User: My starting design is a 92-residue minibinder against a cyclic nucleotide-binding domain-containing protein from Listeria.

Target: MEKLVRFLTEDHYLKSMYTKMEHWKQGEVVYCNAKDKEVIGCIMKGQAIMRFCHENGDHRLAFLDQYDLVGVENLIEWPDPIKANVYEIIALTDIMLFTARKDYYLDHMYANPKYFHCVLSQLARKSIVVQSE

Starting design: SEEVHRLFMRDKPIQFAAHMFIMAVADAAGKEIIERKAKGSVTQDEKREIVRKFFNQNWPGLEKKLKGQSPKMQQDVRDYLFELFVDAVKNV

Predicted starting complex, target first:
């Protein structure tokens, strides 16, 4: 994670075209994987909660802290029999959220041998969390 | 790990199959871990056992895509992906 965070913070040349640094107030919905499919986020500061939305109204909550990735399970499309559960990210504190387009993430982070393992580790971990309802 | 990375960059069908494999294992393992947590606690050894079970169940599908690679490369991919999951479940 440290290597990925350092890469995210040091690539200033592409920041304005493919990336954003967003500031959100406590209580705001800052990410929805059903709507924000083309971006991957990283919590740079603050804390958030991941709220899973189910058809029957049940909700599960997961805590997110500094340097947690959001939406990394969307690097590829889920196959038809396996769907990512829908969730929202809600700010528990004021947060800074770094977002990057999926293509930027793949081309500049996943394809980089320094960050490959960190990206795949996050994909596996977050995919388990997302599928654990 | 550098050899696995080079393979995934040069062979997109293998990369895609590996990602599908990761998603399928994560889906099954995550569901079983949560079910066991709902009935009590889950030890680290139990999490590793759950991962091994679904890893092995899904491995033949990825192995078919790897059959054009050397036995060492196939083993390197298997070992890399298994350790990836063992590390991933430590905090679940």
């Amino acid at each position: 994670m440290e290597k990925l965070v350092r890469f995210l913070t040091e690539d200033h040349y592409l920041k304005s075209m493919y990336t954003k640094m967003e500031h959100w107030k406590q209580g705001e919905v800052v990410y929805c994987n059903a709507k924000d499919k083309e971006v991957i986020g990283c919590i740079m500061k603050g804390q958030a909660i991941m709220r899973f939305c189910h058809e029957n109204g049940d909700h599960r909550l997961a805590f997110l802290d500094q340097y947690d990735l959001v939406g990394v399970e969307n690097l590829i499309e889920w196959p038809d029999p396996i769907k990512a559960n829908v969730y929202e990210i809600i700010a528990l504190t004021d947060i800074m959220l770094f977002t990057a387009r999926k293509d930027y993430y793949l081309d500049h982070m996943y394809a980089n041998p320094k960050y490959f393992h960190c990206v795949l580790s996050q994909l596996a971990r977050k995919s388990i969390v997302v599928q654990s309802e | 790990s550098e050899e696995v990375h080079r393979l995934f960059m040069r062979d997109k069908p293998i990369q895609f199959a590996a990602h599908m494999f990761i998603m399928a294992v994560a889906d099954a393992a995550g569901k079983e871990i949560i079910e066991r947590k709902a009935k009590g606690s889950v030890t680290q050894d139990e999490k590793r056992e759950i991962v091994r079970k679904f890893f092995n169940q899904n491995w033949p599908g990825l192995e078919k895509k790897l059959k054009g690679q050397s036995p060492k490369m196939q083993q390197d991919v298997r070992d890399y992906l298994f350790e990836l999951f063992v590390d991933a479940v430590k905090n679940v």

How does it sit on the target?

Model: Three binder helices meet a mostly helical surface. In helix 1, H5, F8 and M9 cover the target patch of Y110, A111, P113 and F116. Helix 2 runs from target Y110, past the loop bearing I76, W78 and P79, to Q131 and S132. Helix 4 follows the target from F116 to I128. All structures here are predictions, and every effect on binding is computed from them, not measured.

User: What does D27F do to the binder?

Model: It is predicted to bind far more weakly. D27 in helix 2 rests against target Q131, and with phenylalanine there the binder cannot be placed reliably. A large ring may suit this polar neighbor poorly. The starting design remains the current lead.

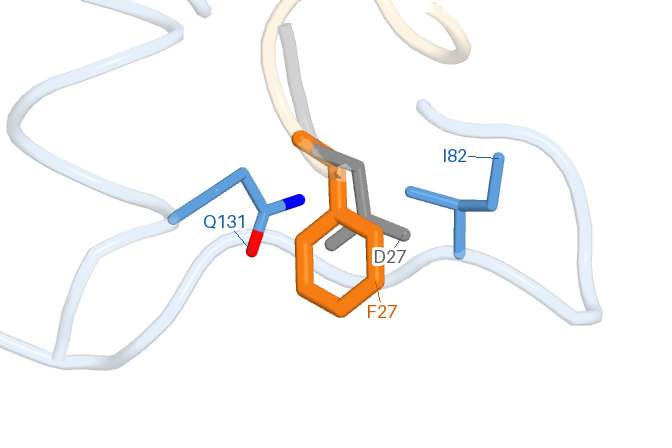
D27F near target I82 and Q131, with the old side chain gray, the new one orange and target residues blue. Dashes in these pictures mark polar contacts in a single prediction; the discussion ignores those that don't recur across predictions.

User: And F85Y?

Model: The calculation disfavors it. F85 in helix 4 lies against target A124 and I128, while the mutant's placement is uncertain. Neither target side chain can hydrogen-bond to the added hydroxyl, which may be the cost.

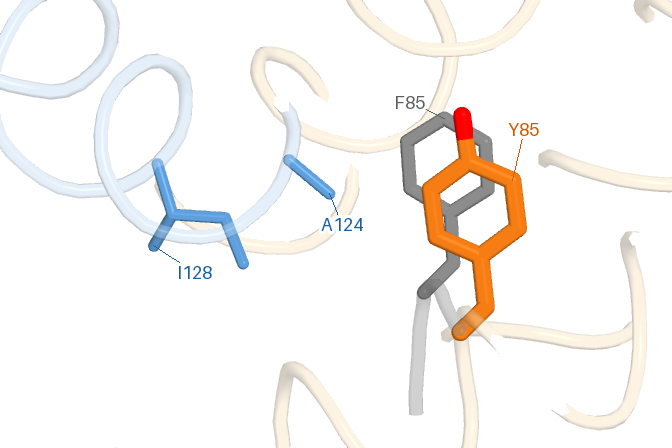
F85Y beside target A124 and I128.

User: What about F8H?

Model: The modelled interface deteriorates sharply. F8 in helix 1 contacts target F116, and histidine leaves no dependable binding arrangement. A polar ring is probably a poor partner for that nonpolar surface.

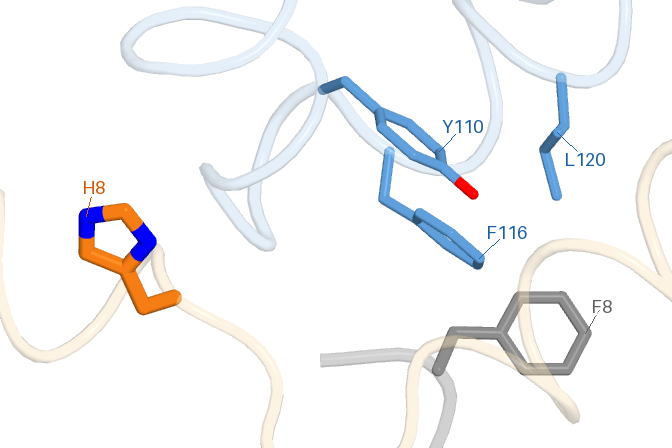
F8H with target Y110, F116 and L120.

User: How does M9F/D27T fare?

Model: It is predicted to bind more tightly and becomes the current lead. M9 in helix 1 touches target Y110 and A111, whereas F9 concentrates on Y110, plausibly benefiting from aromatic packing. T27 stays small and polar and keeps the contact with target Q131. Elsewhere, binder D87 gains a salt bridge to target R125, while binder H5 loses its hydrogen bond to the target A111 backbone and binder I34 leaves target S132. The credit cannot be divided between the mutations.

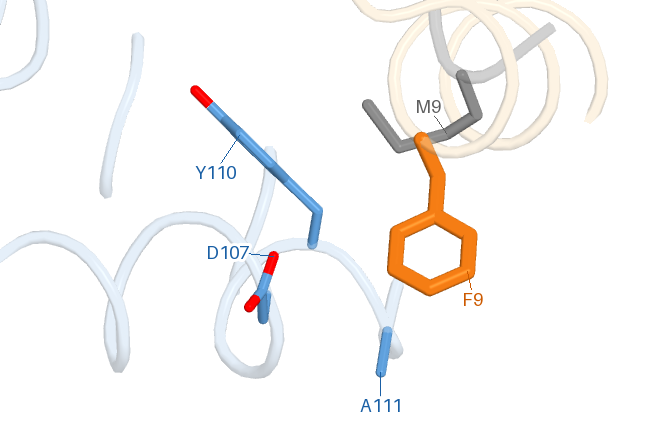
M9F with target D107, Y110 and A111.

User: On that background, what does F16G/A88K do?

Model: It is predicted to destabilize the complex greatly, leaving its geometry unresolved. In the current lead, F16 in helix 2 meets target I76, and A88 in helix 4 meets target A124. Glycine removes a hydrophobic side chain and tends to loosen helices, while lysine puts length and charge at a small nonpolar contact. Either could be responsible.

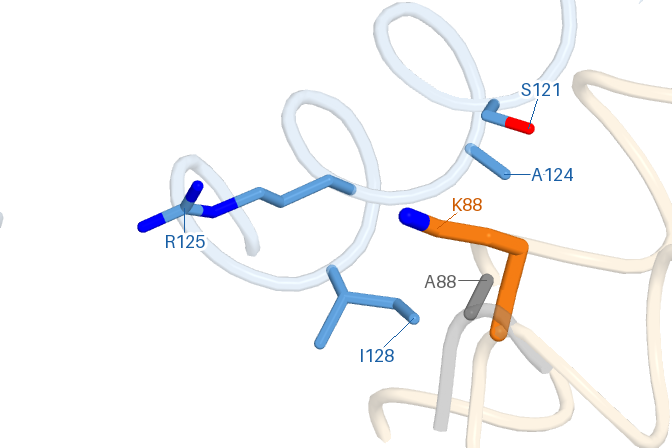
A88K among target S121, A124, R125 and I128.

User: What happens with H5R/A26Y?

Model: This pair is computed to be highly unfavorable. Binder H5 hydrogen-bonds to the backbone of target Y110 and lies against Y110, P113 and F116, while A26 in helix 2 faces target A124. The mutant has no trustworthy placement, so crowding by either larger side chain is only a possibility.

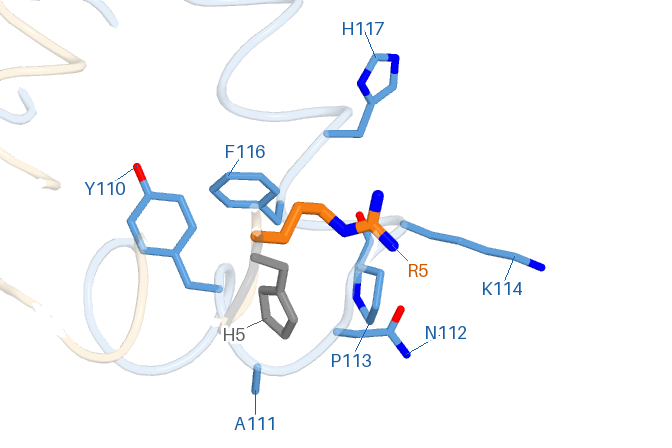
H5R beside the target stretch from Y110 to H117.

User: And V4Y/M20Y?

Model: Much weaker binding is predicted. V4 in helix 1 only grazes target F116, but M20 in helix 2 nestles against target I76, W78 and P79. A rigid tyrosine may follow that loop less well than flexible methionine, though the new contacts are uncertain and V4Y could contribute.

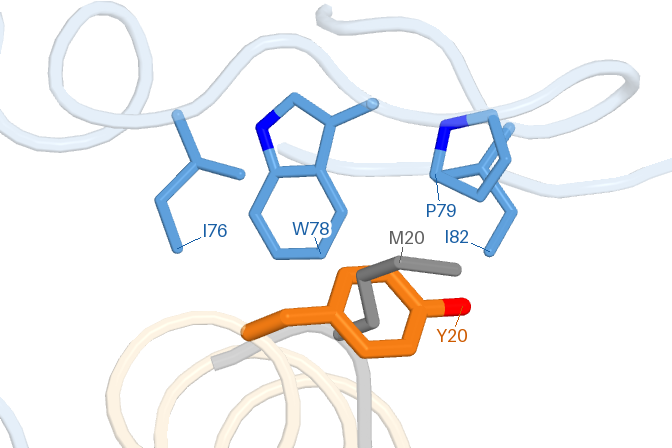
M20Y with target I76, W78, P79 and I82.

User: What about H5Y/D87L?

Model: The calculation strongly disfavors it and finds no convincing way for it to sit. Leucine cannot keep the salt bridge from D87 in helix 4 to target R125, and tyrosine may not reproduce binder H5's hydrogen bond to the target Y110 backbone. Two polar links are thus at risk together.

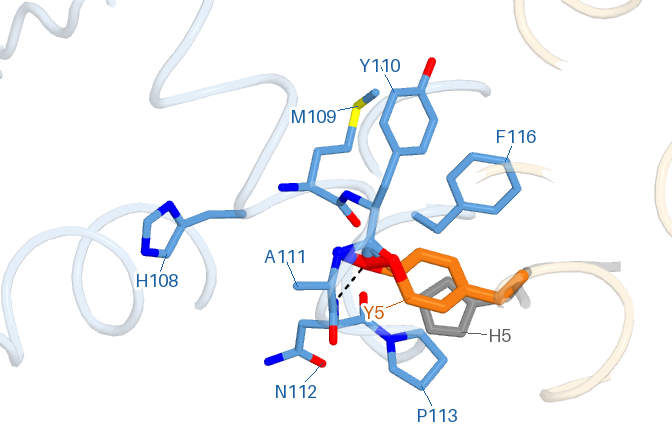
H5Y near target Y110, A111, P113 and F116.

User: How does F9Y/L84Y compare with the current lead?

Model: The modelled interface deteriorates severely, and no clear arrangement emerges. Binder F9 contacts target Y110, and L84 in helix 4 contacts target L120 and S121. Both replacements bring a hydroxyl to a packing site, and Y84 adds considerable bulk, either of which might disrupt the fit.

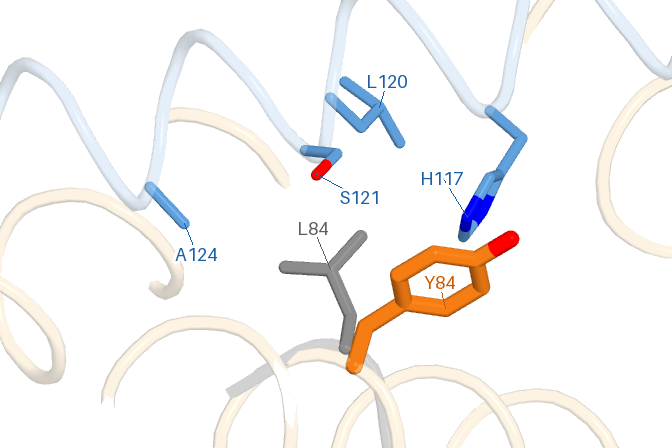
L84Y with target H117, L120, S121 and A124.

User: And F9Y/H19Y?

Model: It is predicted to bind far more weakly. H19 in helix 2 sits among target I76, Y110, L120 and L123 and hydrogen-bonds to Y110. Tyrosine may be too large there, but the mutant's geometry is unreliable. F9Y is shared with the previous mutant and could also be the cause.

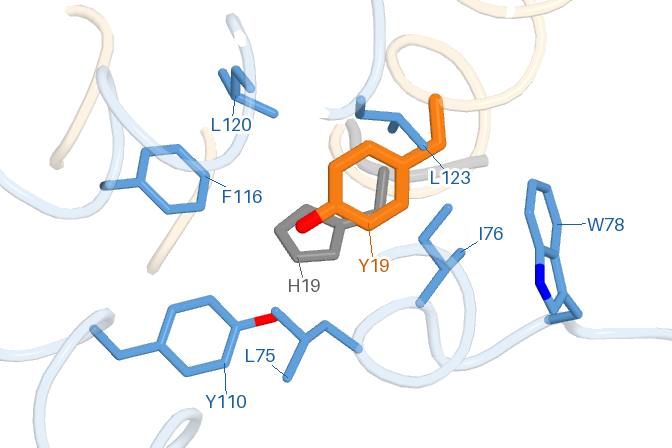
H19Y among target I76, W78, Y110, L120 and L123.

User: What does Q15E/H19V do?

Model: It is computed to be very unfavorable, with no settled position on the target. Q15 and H19, both in helix 2, contact target Y110 in the current lead. The pair adds a negative charge beside that ring and removes histidine's hydrogen bond, and this mutant alone cannot separate those effects.

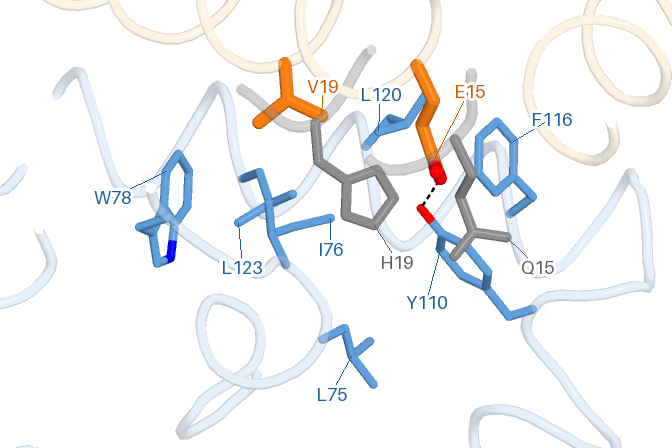
Q15E/H19V with target I76, W78, Y110, F116 and L123.

User: What about F16Y/Y80F?

Model: A large destabilization of the complex is predicted. Binder F16 touches target I76, while Y80 in helix 4 touches target F116 and hydrogen-bonds to H117. The new contacts cannot be read reliably, but the pair adds a hydroxyl at a nonpolar contact and deletes one that has a partner. Either might be costly.

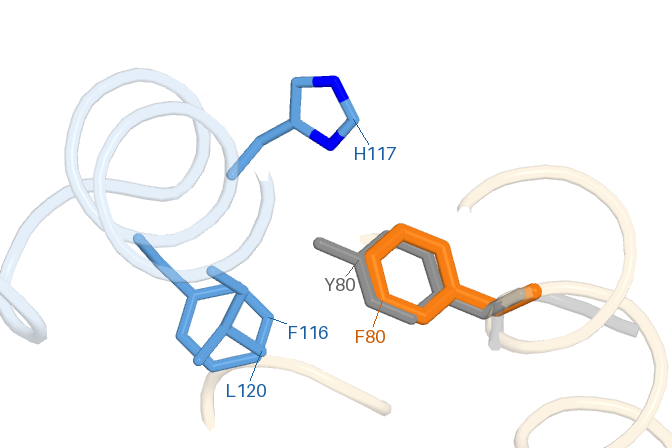
Y80F beside target F116, H117 and L120.

User: And H5R/F8I?

Model: It is heavily disfavored by the calculation, and its placement is in doubt. Both mutations alter how helix 1 meets the target, putting at risk H5's hydrogen bond to target Y110 and F8's packing with target F116 and L120. H5R has now appeared in two unfavorable pairs, which suggests a problem without proving one.

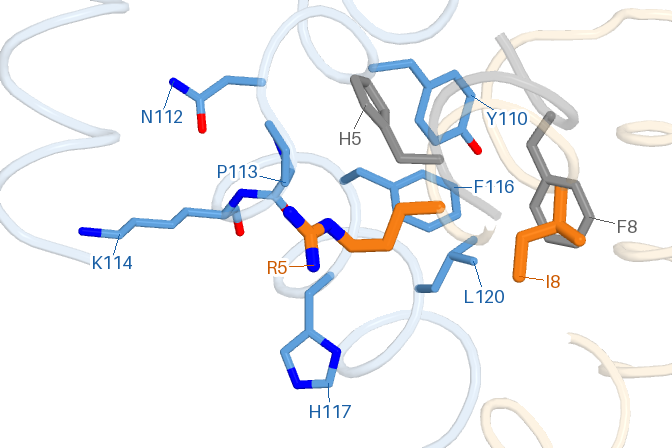
H5R/F8I near target Y110, P113, F116 and L120.

User: How does V92L fare?

Model: It is predicted to bind much more weakly. V92, in the binder's terminal loop, leans on target I128, and the mutant yields no credible complex. That contact does not explain why so modest a change costs so much.

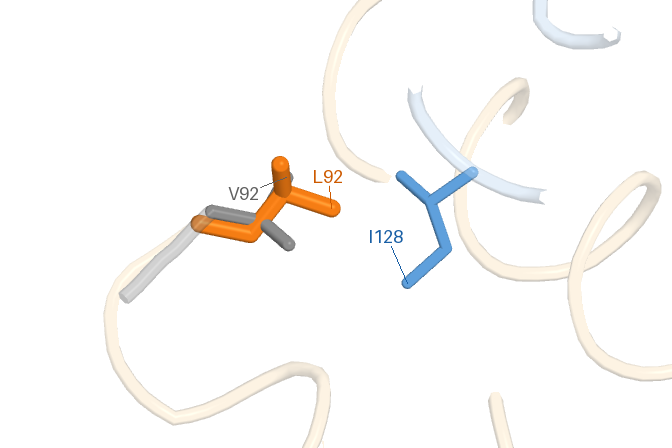
V92L beside target I128.

User: What does H19V do alone?

Model: The modelled interface improves, and H19V joins M9F/D27T in the current lead. V19 gives up histidine's contacts with target Y110 and L120, including the hydrogen bond, but keeps I76 and L123 and adds W78. A compact nonpolar side chain plausibly suits this hydrophobic cluster.

The binder also shifts. Its F9 reaches target L106, its Q15 leaves target Y110, and its H5 trades target F116 and the Y110 backbone hydrogen bond for K114 and H117. Since Q15E/H19V has the same background, its poor outcome points to Q15E, at least in combination with valine.

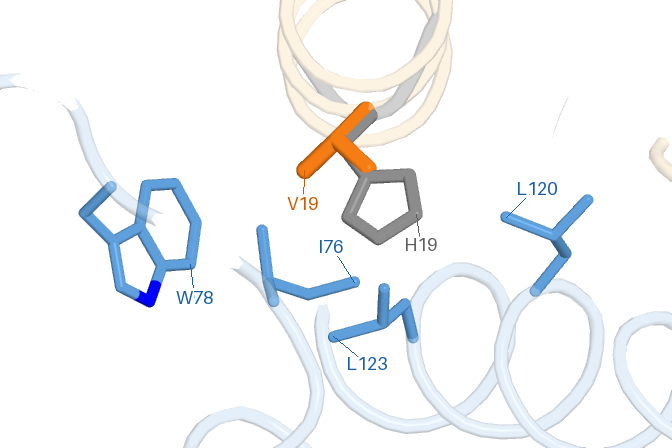
H19V with target I76, W78, L120 and L123, the old binder superimposed on the new pose.

User: From there, what about E2R/F8V?

Model: The pair is computed to be strongly unfavorable, with no reliable docking. In helix 1, E2 only brushes target P113, while F8 contacts target F116 and L120. The mutations reverse a charge near the helix's start, where acidic residues are generally stabilizing, and shrink a hydrophobic side chain. Their shares are unclear.

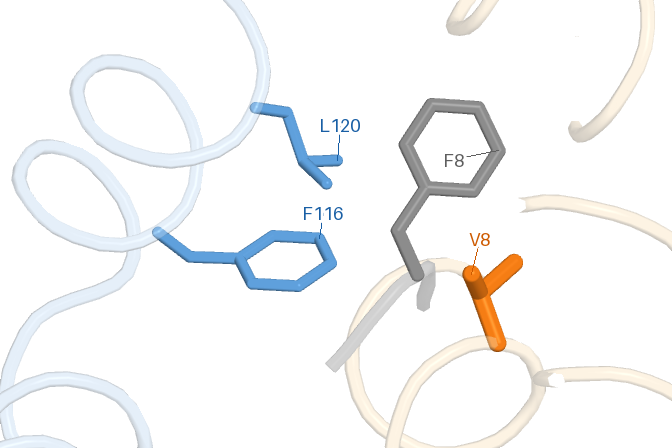
F8V beside target F116 and L120.

User: And F9M/A26G?

Model: It is predicted to bind more weakly, so the current lead stands. Binder M9 keeps target M109, Y110 and F116 but loses F9's contact with L106. Binder G26 gives up target A124 and merely skims S127 and I128. Binder R10 also loses a hydrogen bond to the target Y110 backbone. New contacts from binder I22 to target L123, and from binder L84 and F85 to target A124, apparently do not compensate.

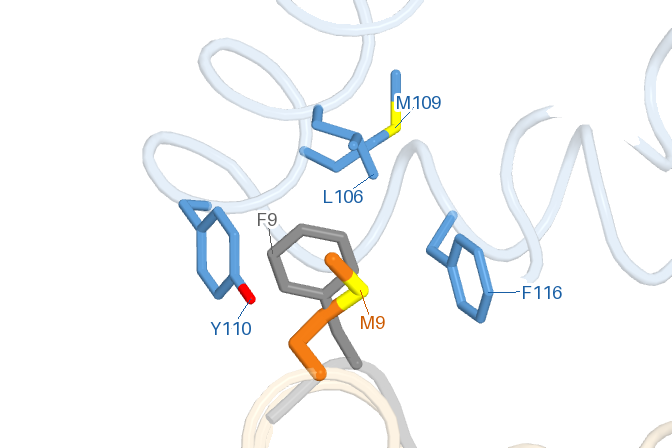
F9M among target L106, M109, Y110 and F116.

User: What happens with F8V/F85L?

Model: This mutant is predicted to stabilize the complex and becomes the current lead. Binder V8 keeps target F116 but lets go of L120. F85 has no persistent target contact in the preceding lead, and L85 makes only a glancing one with A124. Binder L84 exchanges target S121 for H117, which binder H5 leaves. These contacts do not clearly explain the gain, and neither mutation is isolated. Valine is tolerated at position 8 here, however, which casts suspicion on E2R in the earlier pair.

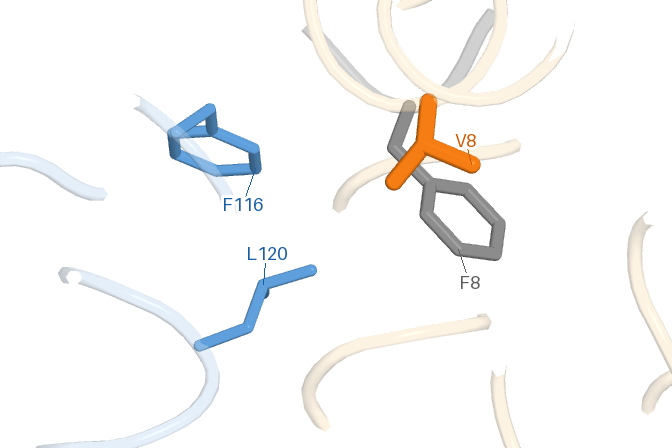
F8V with target F116 and L120.

User: What does D87T do?

Model: The calculation disfavors it, so D87 stays. Its salt bridge from helix 4 to target R125 disappears, and neutral T87 finds no lasting partner. Binder K12 gains a salt bridge to target E77, but this seems not to make up the loss.

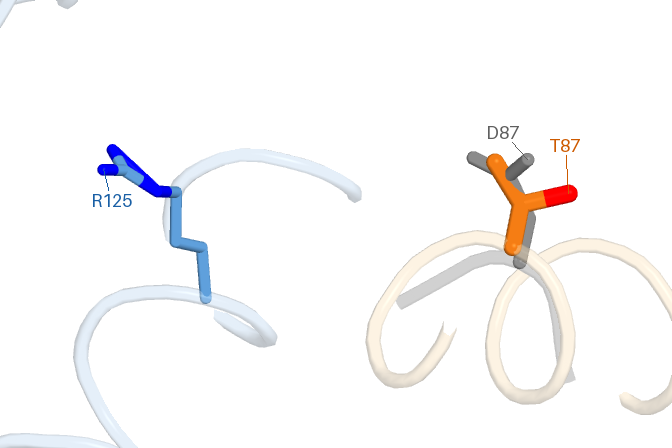
D87T beside target R125.

User: Which design ranks best overall, and what does this target want from a binder?

Model: The best carries F8V/M9F/H19V/D27T/F85L. It is predicted to bind far more tightly than the start, with a confidently modelled interface.

Final design: SEEVHRLVFRDKPIQFAAVMFIMAVATAAGKEIIERKAKGSVTQDEKREIVRKFFNQNWPGLEKKLKGQSPKMQQDVRDYLFELLVDAVKNV

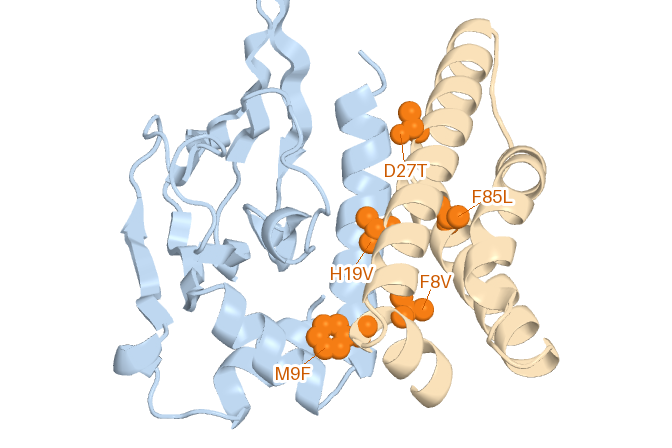
The final complex, with the target pale blue, the binder pale orange and side chains that differ from the start as orange spheres.

The predictions favor a hydrophobic center with carefully sized side chains. Aromatic F9 covers target L106, M109, Y110 and F116, with nonpolar V8 also on F116. In helix 2, F16 meets target W78 and P79, compact V19 meets target I76, W78 and L123, and I22 meets target L120 and A124. Binder L84 lies on target H117 and L120, the small A26 and A88 flank target A124, and V92 meets target I128.

Around that center, they favor polar groups with partners: acidic D87 for target R125, Y80 for target H117, R10 for the target Y110 backbone, and small T27 beside target Q131.

The single mutations that the calculation argues against are histidine at binder position 8, phenylalanine at 27, tyrosine at 85, threonine at 87 and leucine at 92. Less certainly, because the evidence comes from pairs, it also disfavors glutamate at 15, arginine at 2 or 5, glycine at helical contacts, and tyrosine or lysine introduced at the packing sites.